User: The target is a fibronectin type III domain-containing protein from Bacillus subtilis.

Target sequence: MTGTTYVLPTAGATHYSVRVSAVNEVGESPKSQPVEFTAPPDAPQNLQYHDLTSKSVKLTWDVVEGAQKYYIYRYSIKIVETTELTWSTTYLQPGKAYNFYVTAVGEGGESKQSNWIYFTAPAEEPQT

Starting antibody Fv, numbered sequentially along each chain: VH: EVQLVESGGGLVQPGGSLRLSCAASGFTFDNPEMHWVRQAPGKGLEWVGWIEMYPDFKDYADSVKGRFTISADTSKNTAYLQMNSLRAEDTAVYYCARVENYSYYWGQGTLVTVSS VL: DIQMTQSPSSLSASVGDRVTITCRASQDKYSSFAWYQQKPGKAPKLLIYSTTTLQSGVPSRFSGSGSGTDFTLTISSLQPEDFATYYCQQVSINFHTFGQGTKVEIK

Folding the sequences together gives this model.
């Protein structure tokens, strides 16, 4: 490469040791000292919602290799931190719209977003 | 460079209507999450509502529900606030805001005055 | 809507003072908290999000703390540019709410 930057493709949660050298008409320089890092985990997959009622819902997603925990976002703001692959709540409001996504967090940092989910909690049935 | 510019504010009589626009640049409206926040003169901030364009999910504060409608046009990178049945207590500077990379980006605001 | 209580409503302080502003949040599940600075005629500026995390470019003299229903913004050594109005915000699973503001004035 002839520039001073390179974007290295990485696998999620993988440890890397990277060195560089300069090349000219005379030859290749000695390699640099290694740079060590671990890539963030891959983004969670298959975020889904289940068992939706006027006040409750259950979320599930697939395990992510190298994840130590997961963050759940509402309004693009973190509202939950968990080590589980599921999260349930009974604190929905009837008729309200909801959006969520999840990230995985590991040694290398926080992943990109999962797929987003969207739903409207059903209206509460009138009491008779 | 992310920039939000509100427009459409002005003087309106009680019971009237007004439409605000929020033009955005420096980011894409593929699936915009946009918020409206208002501030009455000498008062604090009040969240008005939000929109997620695809699949068109919206929510509003109770104080404006049924009177205000939020919309967006991703082809124009613009969000809108349609205000109907305006009341004196709706007098405020109206800001649009977007969350990106854990930061709120705010416009400079547009003043709406509801007065007879 | 849920109203948050922010105190004091105003305070007078000198450059170099330690300033503490508190916010009592409504009890709701799955909340995140933020602090904003606003100067006259300007849009609010984010200082702290997720209760304790400093926004990029914000001086380290600002800090956030708290849990449950009681949250605090601290300015460790007030500077001339810090005279402004400060707002807390609670974002929960169900609502967005701002405090009423605290005006910090020159003594």

Expert: All structures and effects described here are computational predictions, not measurements.

User: What does light p.Val91Ile/p.Asn94His do?

Expert: It is predicted to be strongly deleterious, with no reliable binding pose. In the starting design, light Val91 rests against target Tyr75 and Ile77, while light Asn94 hydrogen-bonds to target Tyr98 and the Tyr91 backbone. Larger side chains may fit these CDR-L3 sites poorly.

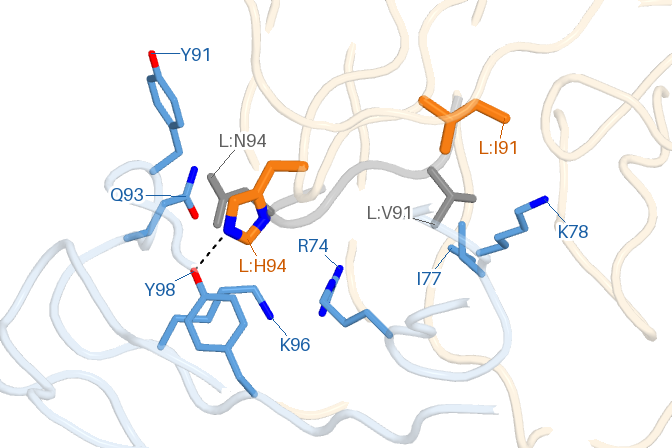
Light p.Val91Ile/p.Asn94His near target Ile77, Tyr91 and Tyr98, with old side chains gray, new ones orange and target residues blue. These views use one predicted model apiece and draw its polar contacts as dashes; only those that persist from model to model count as bonds in the text.

User: And heavy p.Tyr102Asn with light p.Tyr30Arg?

Expert: The prediction is deleterious, and the pose uncertain. Heavy Tyr102 hydrogen-bonds to target Tyr73 and Glu110, which the shorter asparagine may not reach. Light Tyr30 covers target Ile79, Val80, Trp87 and Tyr91, a surface that may suit arginine less.

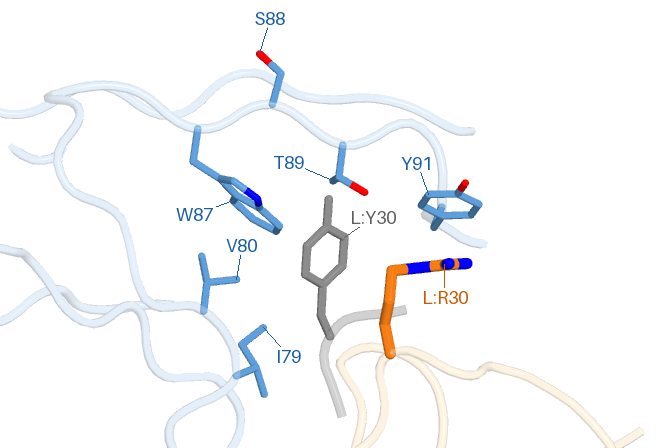
Light p.Tyr30Arg, overlaid on the incumbent's pose, beside target Ile79, Val80, Trp87 and Tyr91.

User: What about heavy p.Tyr102Glu with light p.Tyr30Pro/p.Asn94Asp?

Expert: This is predicted to be deleterious. Heavy Glu102 trades the tyrosine's hydrogen bonds for a negative charge near target Glu110, probably a repulsive pairing. Light Pro30 loses target Val80, although light Asp94 still bonds to target Tyr98 and adds a bond to Gln93.

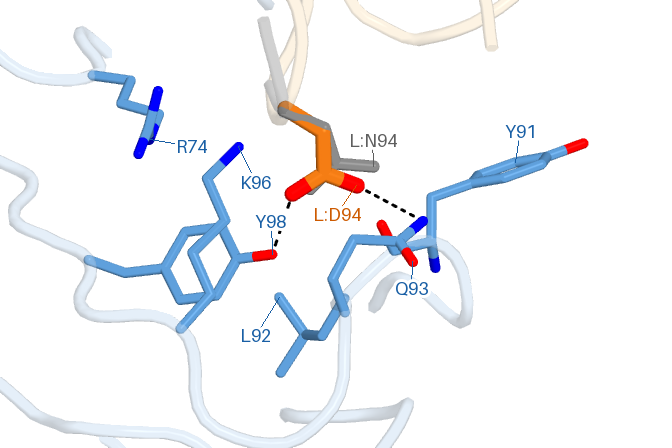
Light p.Asn94Asp among target Tyr91, Gln93, Lys96 and Tyr98.

User: Heavy p.Lys58Glu with light p.Ser31Asp?

Expert: A strongly deleterious effect is predicted, with no dependable pose. The original residues only graze target Ala97 and Ile79, respectively, so their contacts do not explain the drop.

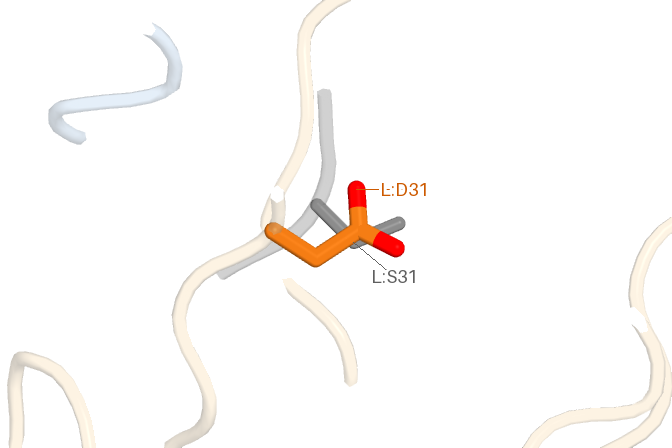
Light p.Ser31Asp, overlaid on the incumbent's pose, with no target residue close enough to show.

User: How does heavy p.Pro55Met/p.Asp59His fare?

Expert: It is predicted to be strongly deleterious, and cannot be placed with confidence. In CDR-H2, Pro55 lies against target Tyr118 and Asp59 forms a salt bridge with target Lys96. Histidine lacks the negative charge for that bridge, which may contribute.

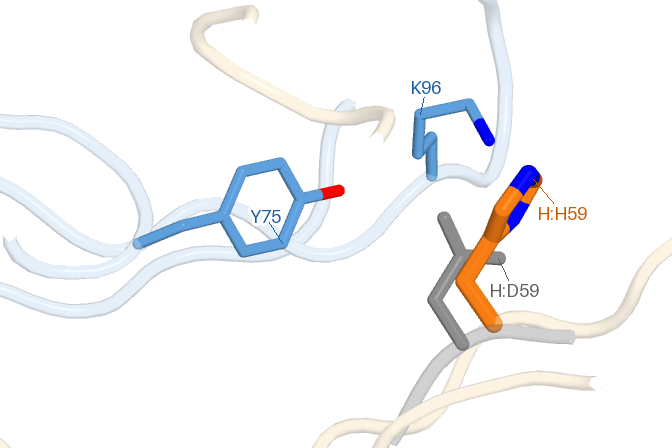
Heavy p.Asp59His, overlaid on the incumbent's pose, near target Tyr75 and Lys96.

User: Heavy p.Asn31Tyr with light p.Tyr30Val/p.Ser32Gly?

Expert: The prediction is strongly deleterious, without a trustworthy pose. Heavy Asn31 has no stable contact to lose, and light Ser32 just brushes target Ile77 and Lys78. Changing light Tyr30's packing while adding a flexible glycine might unsettle CDR-L1.

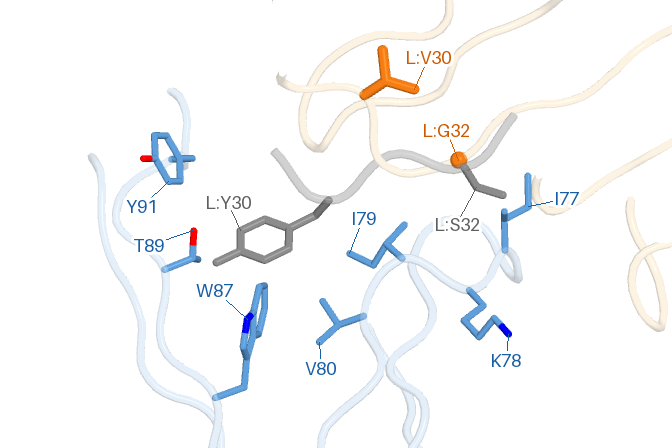
Light p.Tyr30Val/p.Ser32Gly, overlaid on the incumbent's pose, near target Ile77, Lys78, Ile79 and Trp87.

User: What happens with heavy p.Asp59Gln and light p.Ser31Leu?

Expert: They are predicted to be strongly deleterious, leaving the pose unresolved. Uncharged glutamine cannot keep the salt bridge to target Lys96. Leucine also adds bulk where light Ser31 skims target Ile79, so either could be responsible.

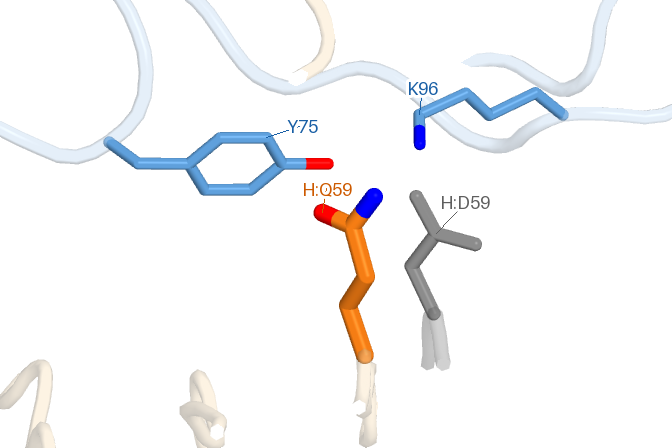
Heavy p.Asp59Gln near target Tyr75 and Lys96.

User: Heavy p.Glu52Gln with light p.Tyr30Arg?

Expert: This pair is predicted to be deleterious. Heavy residue 52 gives up its hydrogen bond to target Tyr118 and meets Trp116 instead, while light Arg30 holds none of the tyrosine's contacts. The antibody shifts, gaining some contacts elsewhere but breaking the salt bridge to target Lys96.

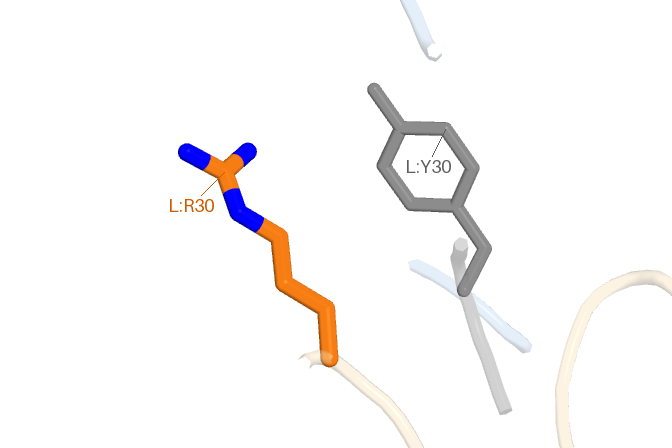
Light p.Tyr30Arg, with the incumbent overlaid on the new pose and no target residue close enough to show.

User: And heavy p.Phe57Tyr/p.Asp59Trp?

Expert: A deleterious result is predicted. Heavy residue 57 leaves target Ala97, Tyr118 and Phe119 for Lys96, and heavy Trp59 touches target Gln93 in place of the salt bridge. Heavy Trp50 and Val99 lose target Tyr75 and Ser76, respectively. A new bridge from heavy Glu33 to target Arg74 apparently cannot compensate.

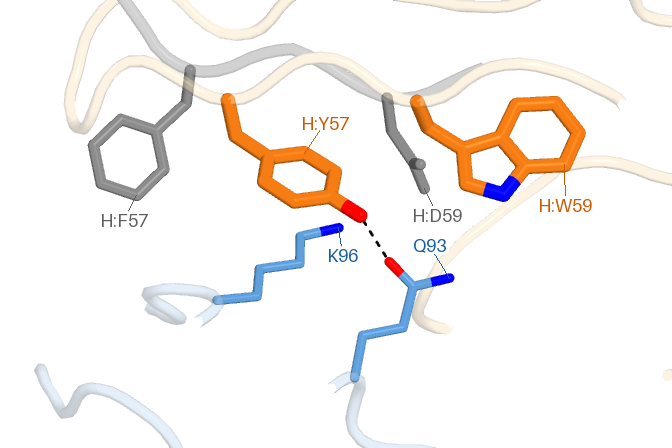
Heavy p.Phe57Tyr/p.Asp59Trp near target Gln93 and Lys96, with the incumbent overlaid on the new pose.

User: Heavy p.Glu33Pro/p.Asp59Tyr/p.Tyr102Met?

Expert: Together they are predicted to be strongly deleterious, and no convincing pose emerges. They remove the groups that bond to target Ser76, Lys96, Tyr73 and Glu110, so polar contacts are probably lost across all the heavy CDRs.

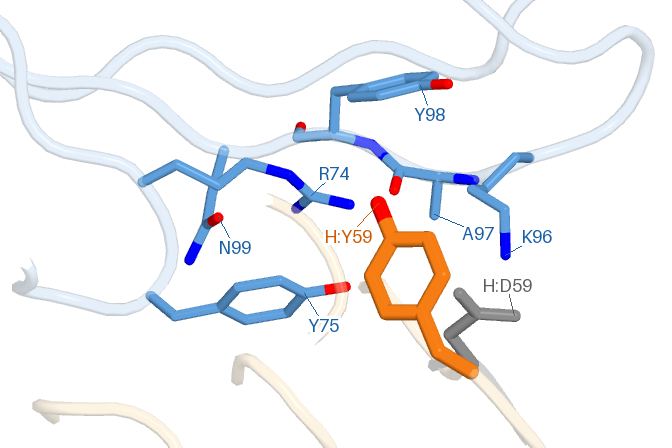
Heavy p.Asp59Tyr, overlaid on the incumbent's pose, near target Arg74, Tyr75 and Lys96.

User: What of heavy p.Glu52Gln with light p.Ser32Pro/p.Ser92Lys?

Expert: The prediction is strongly deleterious, with the placement uncertain. Heavy Glu52's bond to target Tyr118 is at risk, and proline may distort CDR-L1. Light Ser92 sits beside target Arg74, where lysine could be repelled.

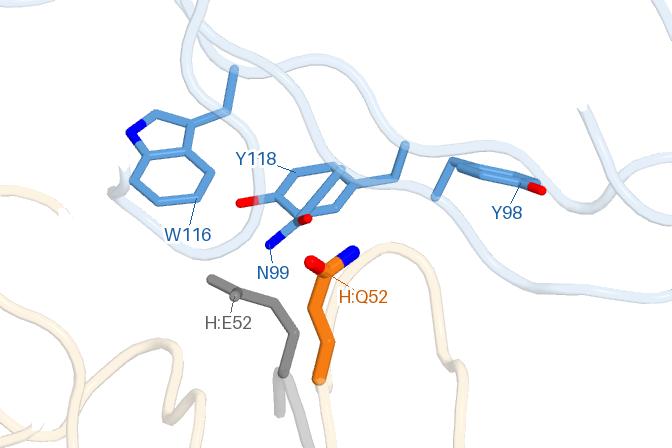
Heavy p.Glu52Gln, overlaid on the incumbent's pose, near target Asn99, Trp116 and Tyr118.

User: Heavy p.Asn101Arg with light p.Tyr30Glu?

Expert: This candidate is predicted to be beneficial and becomes the incumbent. Heavy residue 101 makes no lasting contact before or after, and light Glu30 keeps target Val80 and Trp87 but loses Ile79 and Tyr91. The gain may arise in CDR-H2, where Tyr54's backbone now bonds to target Tyr118, Phe57 reaches target Tyr98, and Asp59 bridges to target Arg74.

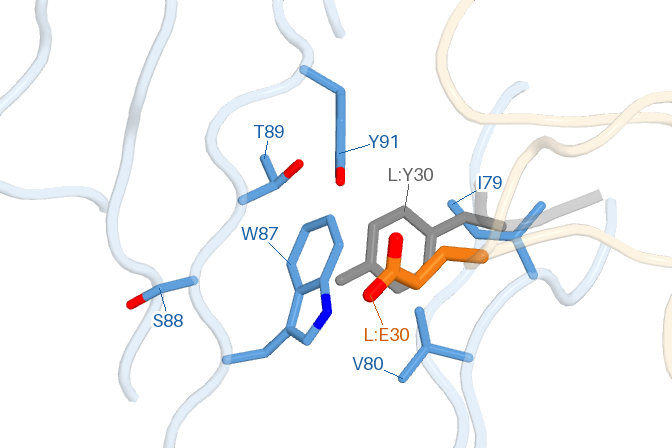
Light p.Tyr30Glu beside target Ile79, Val80, Trp87 and Tyr91.

User: From there, heavy p.Phe57Tyr with light p.Glu30Tyr?

Expert: The effect is predicted to be neutral, so the incumbent stays. Light Tyr30 regains target Ile79 and Tyr91 and adds Thr89, but heavy Tyr57 loses target Tyr98 and Phe119. The bridge to target Arg74 and light Ser31's backbone bond to target Ile79 also go. Gains and losses may cancel.

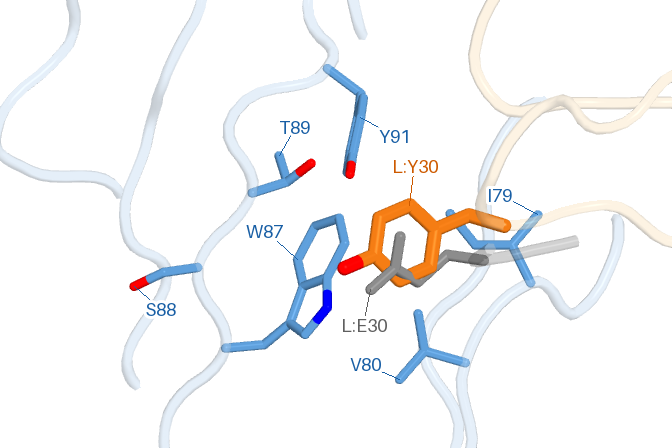
Light p.Glu30Tyr beside target Ile79, Val80, Trp87, Thr89 and Tyr91.

User: Light p.Ser50His/p.Ile93Leu?

Expert: These mutations are predicted to be beneficial and are carried forward. Light His50 lies against target Lys78, replacing serine's hydrogen bond. Light Leu93 keeps the backbone bond to target Arg74 and exchanges Ile79 for Leu92 and Tyr98, so its shape may suit this hydrophobic patch better. Heavy Glu52 gains a bond to target Asn99, though heavy Asp59 loses target Arg74 and Tyr75.

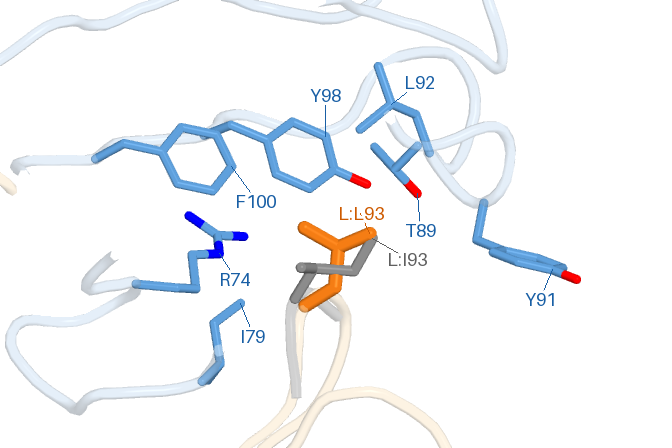
Light p.Ile93Leu among target Arg74, Tyr91, Leu92, Tyr98 and Phe100.

User: Heavy p.Glu52Asn with light p.Phe95Tyr?

Expert: A beneficial effect is predicted, making this the incumbent. The shorter, uncharged heavy Asn52 still bonds to target Tyr118 but lets go of Asn99 and Trp116. Light Tyr95 grazes target Tyr75 and Gln93, where phenylalanine had no regular contact. These changes do not clearly explain the gain.

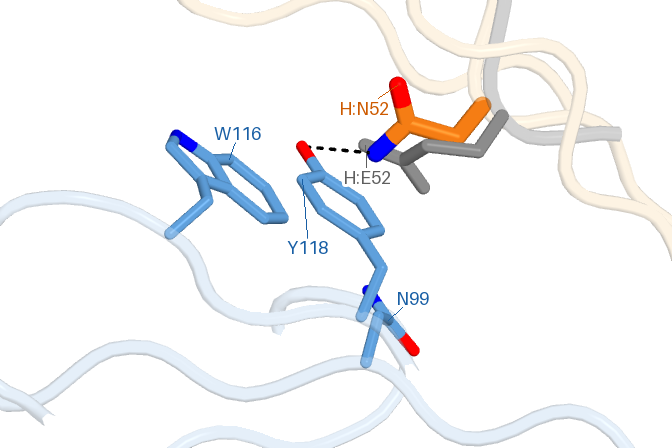
Heavy p.Glu52Asn near target Asn99, Trp116 and Tyr118.

User: Heavy p.Glu33Asp/p.Pro55Ala with light p.His96Ile?

Expert: The combination is predicted to be beneficial, and all three are kept. Heavy Asp33 loses glutamate's bonds to target Ser76 and Asn99, and heavy Ala55 no longer holds target Tyr118. However, light Ile96 settles against target Tyr75, which histidine only skimmed in the incumbent. That nonpolar contact may outweigh the losses, though no candidate isolates it.

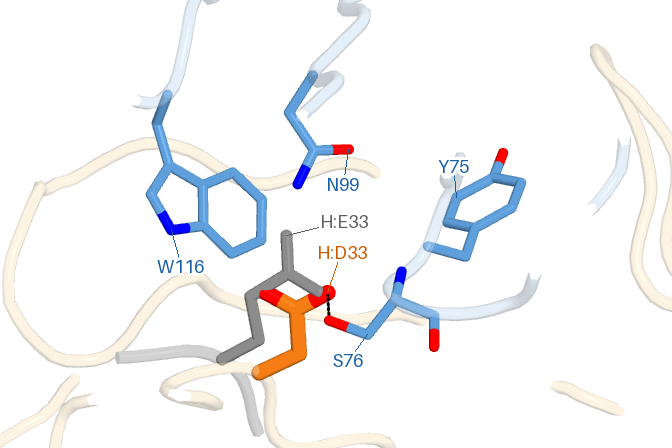
Heavy p.Glu33Asp near target Tyr75, Ser76, Asn99 and Trp116.

User: Heavy p.Asp30Lys with light p.Ser32Leu?

Expert: This is predicted to be deleterious, so the incumbent stands. Heavy residue 30 loses its backbone bond to target Gln113. Light Leu32 makes fuller contact with target Lys78 and Ile79 than serine does, but light Glu30 loses target Val80, suggesting that the added bulk displaces the loop.

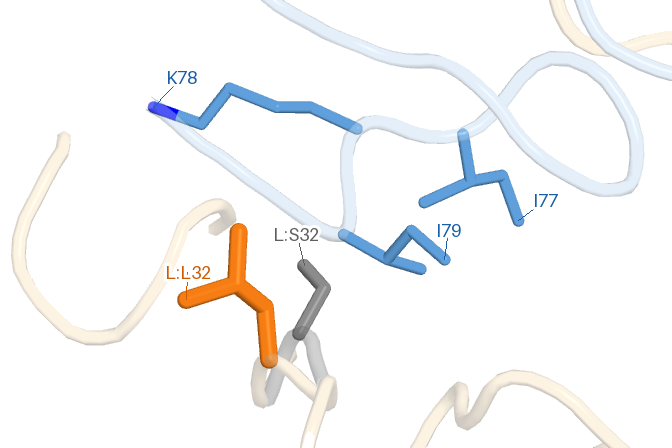
Light p.Ser32Leu beside target Ile77, Lys78 and Ile79.

User: Which design is best overall?

Expert: The best carries heavy p.Glu33Asp/p.Glu52Asn/p.Pro55Ala/p.Asn101Arg and light p.Tyr30Glu/p.Ser50His/p.Ile93Leu/p.Phe95Tyr/p.His96Ile. It is predicted to be far better than the start, with a confidently modelled interface.

Its sequence: VH: EVQLVESGGGLVQPGGSLRLSCAASGFTFDNPDMHWVRQAPGKGLEWVGWINMYADFKDYADSVKGRFTISADTSKNTAYLQMNSLRAEDTAVYYCARVERYSYYWGQGTLVTVSS VL: DIQMTQSPSSLSASVGDRVTITCRASQDKESSFAWYQQKPGKAPKLLIYHTTTLQSGVPSRFSGSGSGTDFTLTISSLQPEDFATYYCQQVSLNYITFGQGTKVEIK

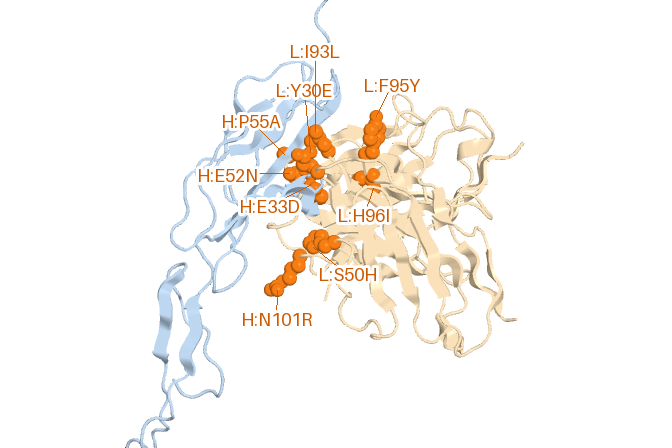
The final complex, with the target pale blue, the antibody pale orange and side chains that differ from the start as orange spheres.

User: What does this target want from a binder?

Expert: The predictions favor nonpolar and aromatic packing around target Tyr75, supplied by heavy His35 and Trp50 and light Val91 and Ile96. They also favor light Leu93 against target Ile79, Tyr91, Tyr98 and Phe100, and heavy Phe57 against target Ala97, Tyr118 and Phe119.

The preferred polar partners are an acid at heavy 59 for target Lys96, tyrosine at heavy 102 for target Glu110, and asparagine at light 94 for target Tyr98 and the Tyr91 backbone. Light 30, beside target Val80 and Trp87, accommodates glutamate or tyrosine.

The predictions argue against removing heavy Asp59's charge, placing an acid near target Glu110, putting arginine at light 30, or replacing light Ser31 and Ser32. Every candidate combines mutations, so these single-position preferences remain inferences.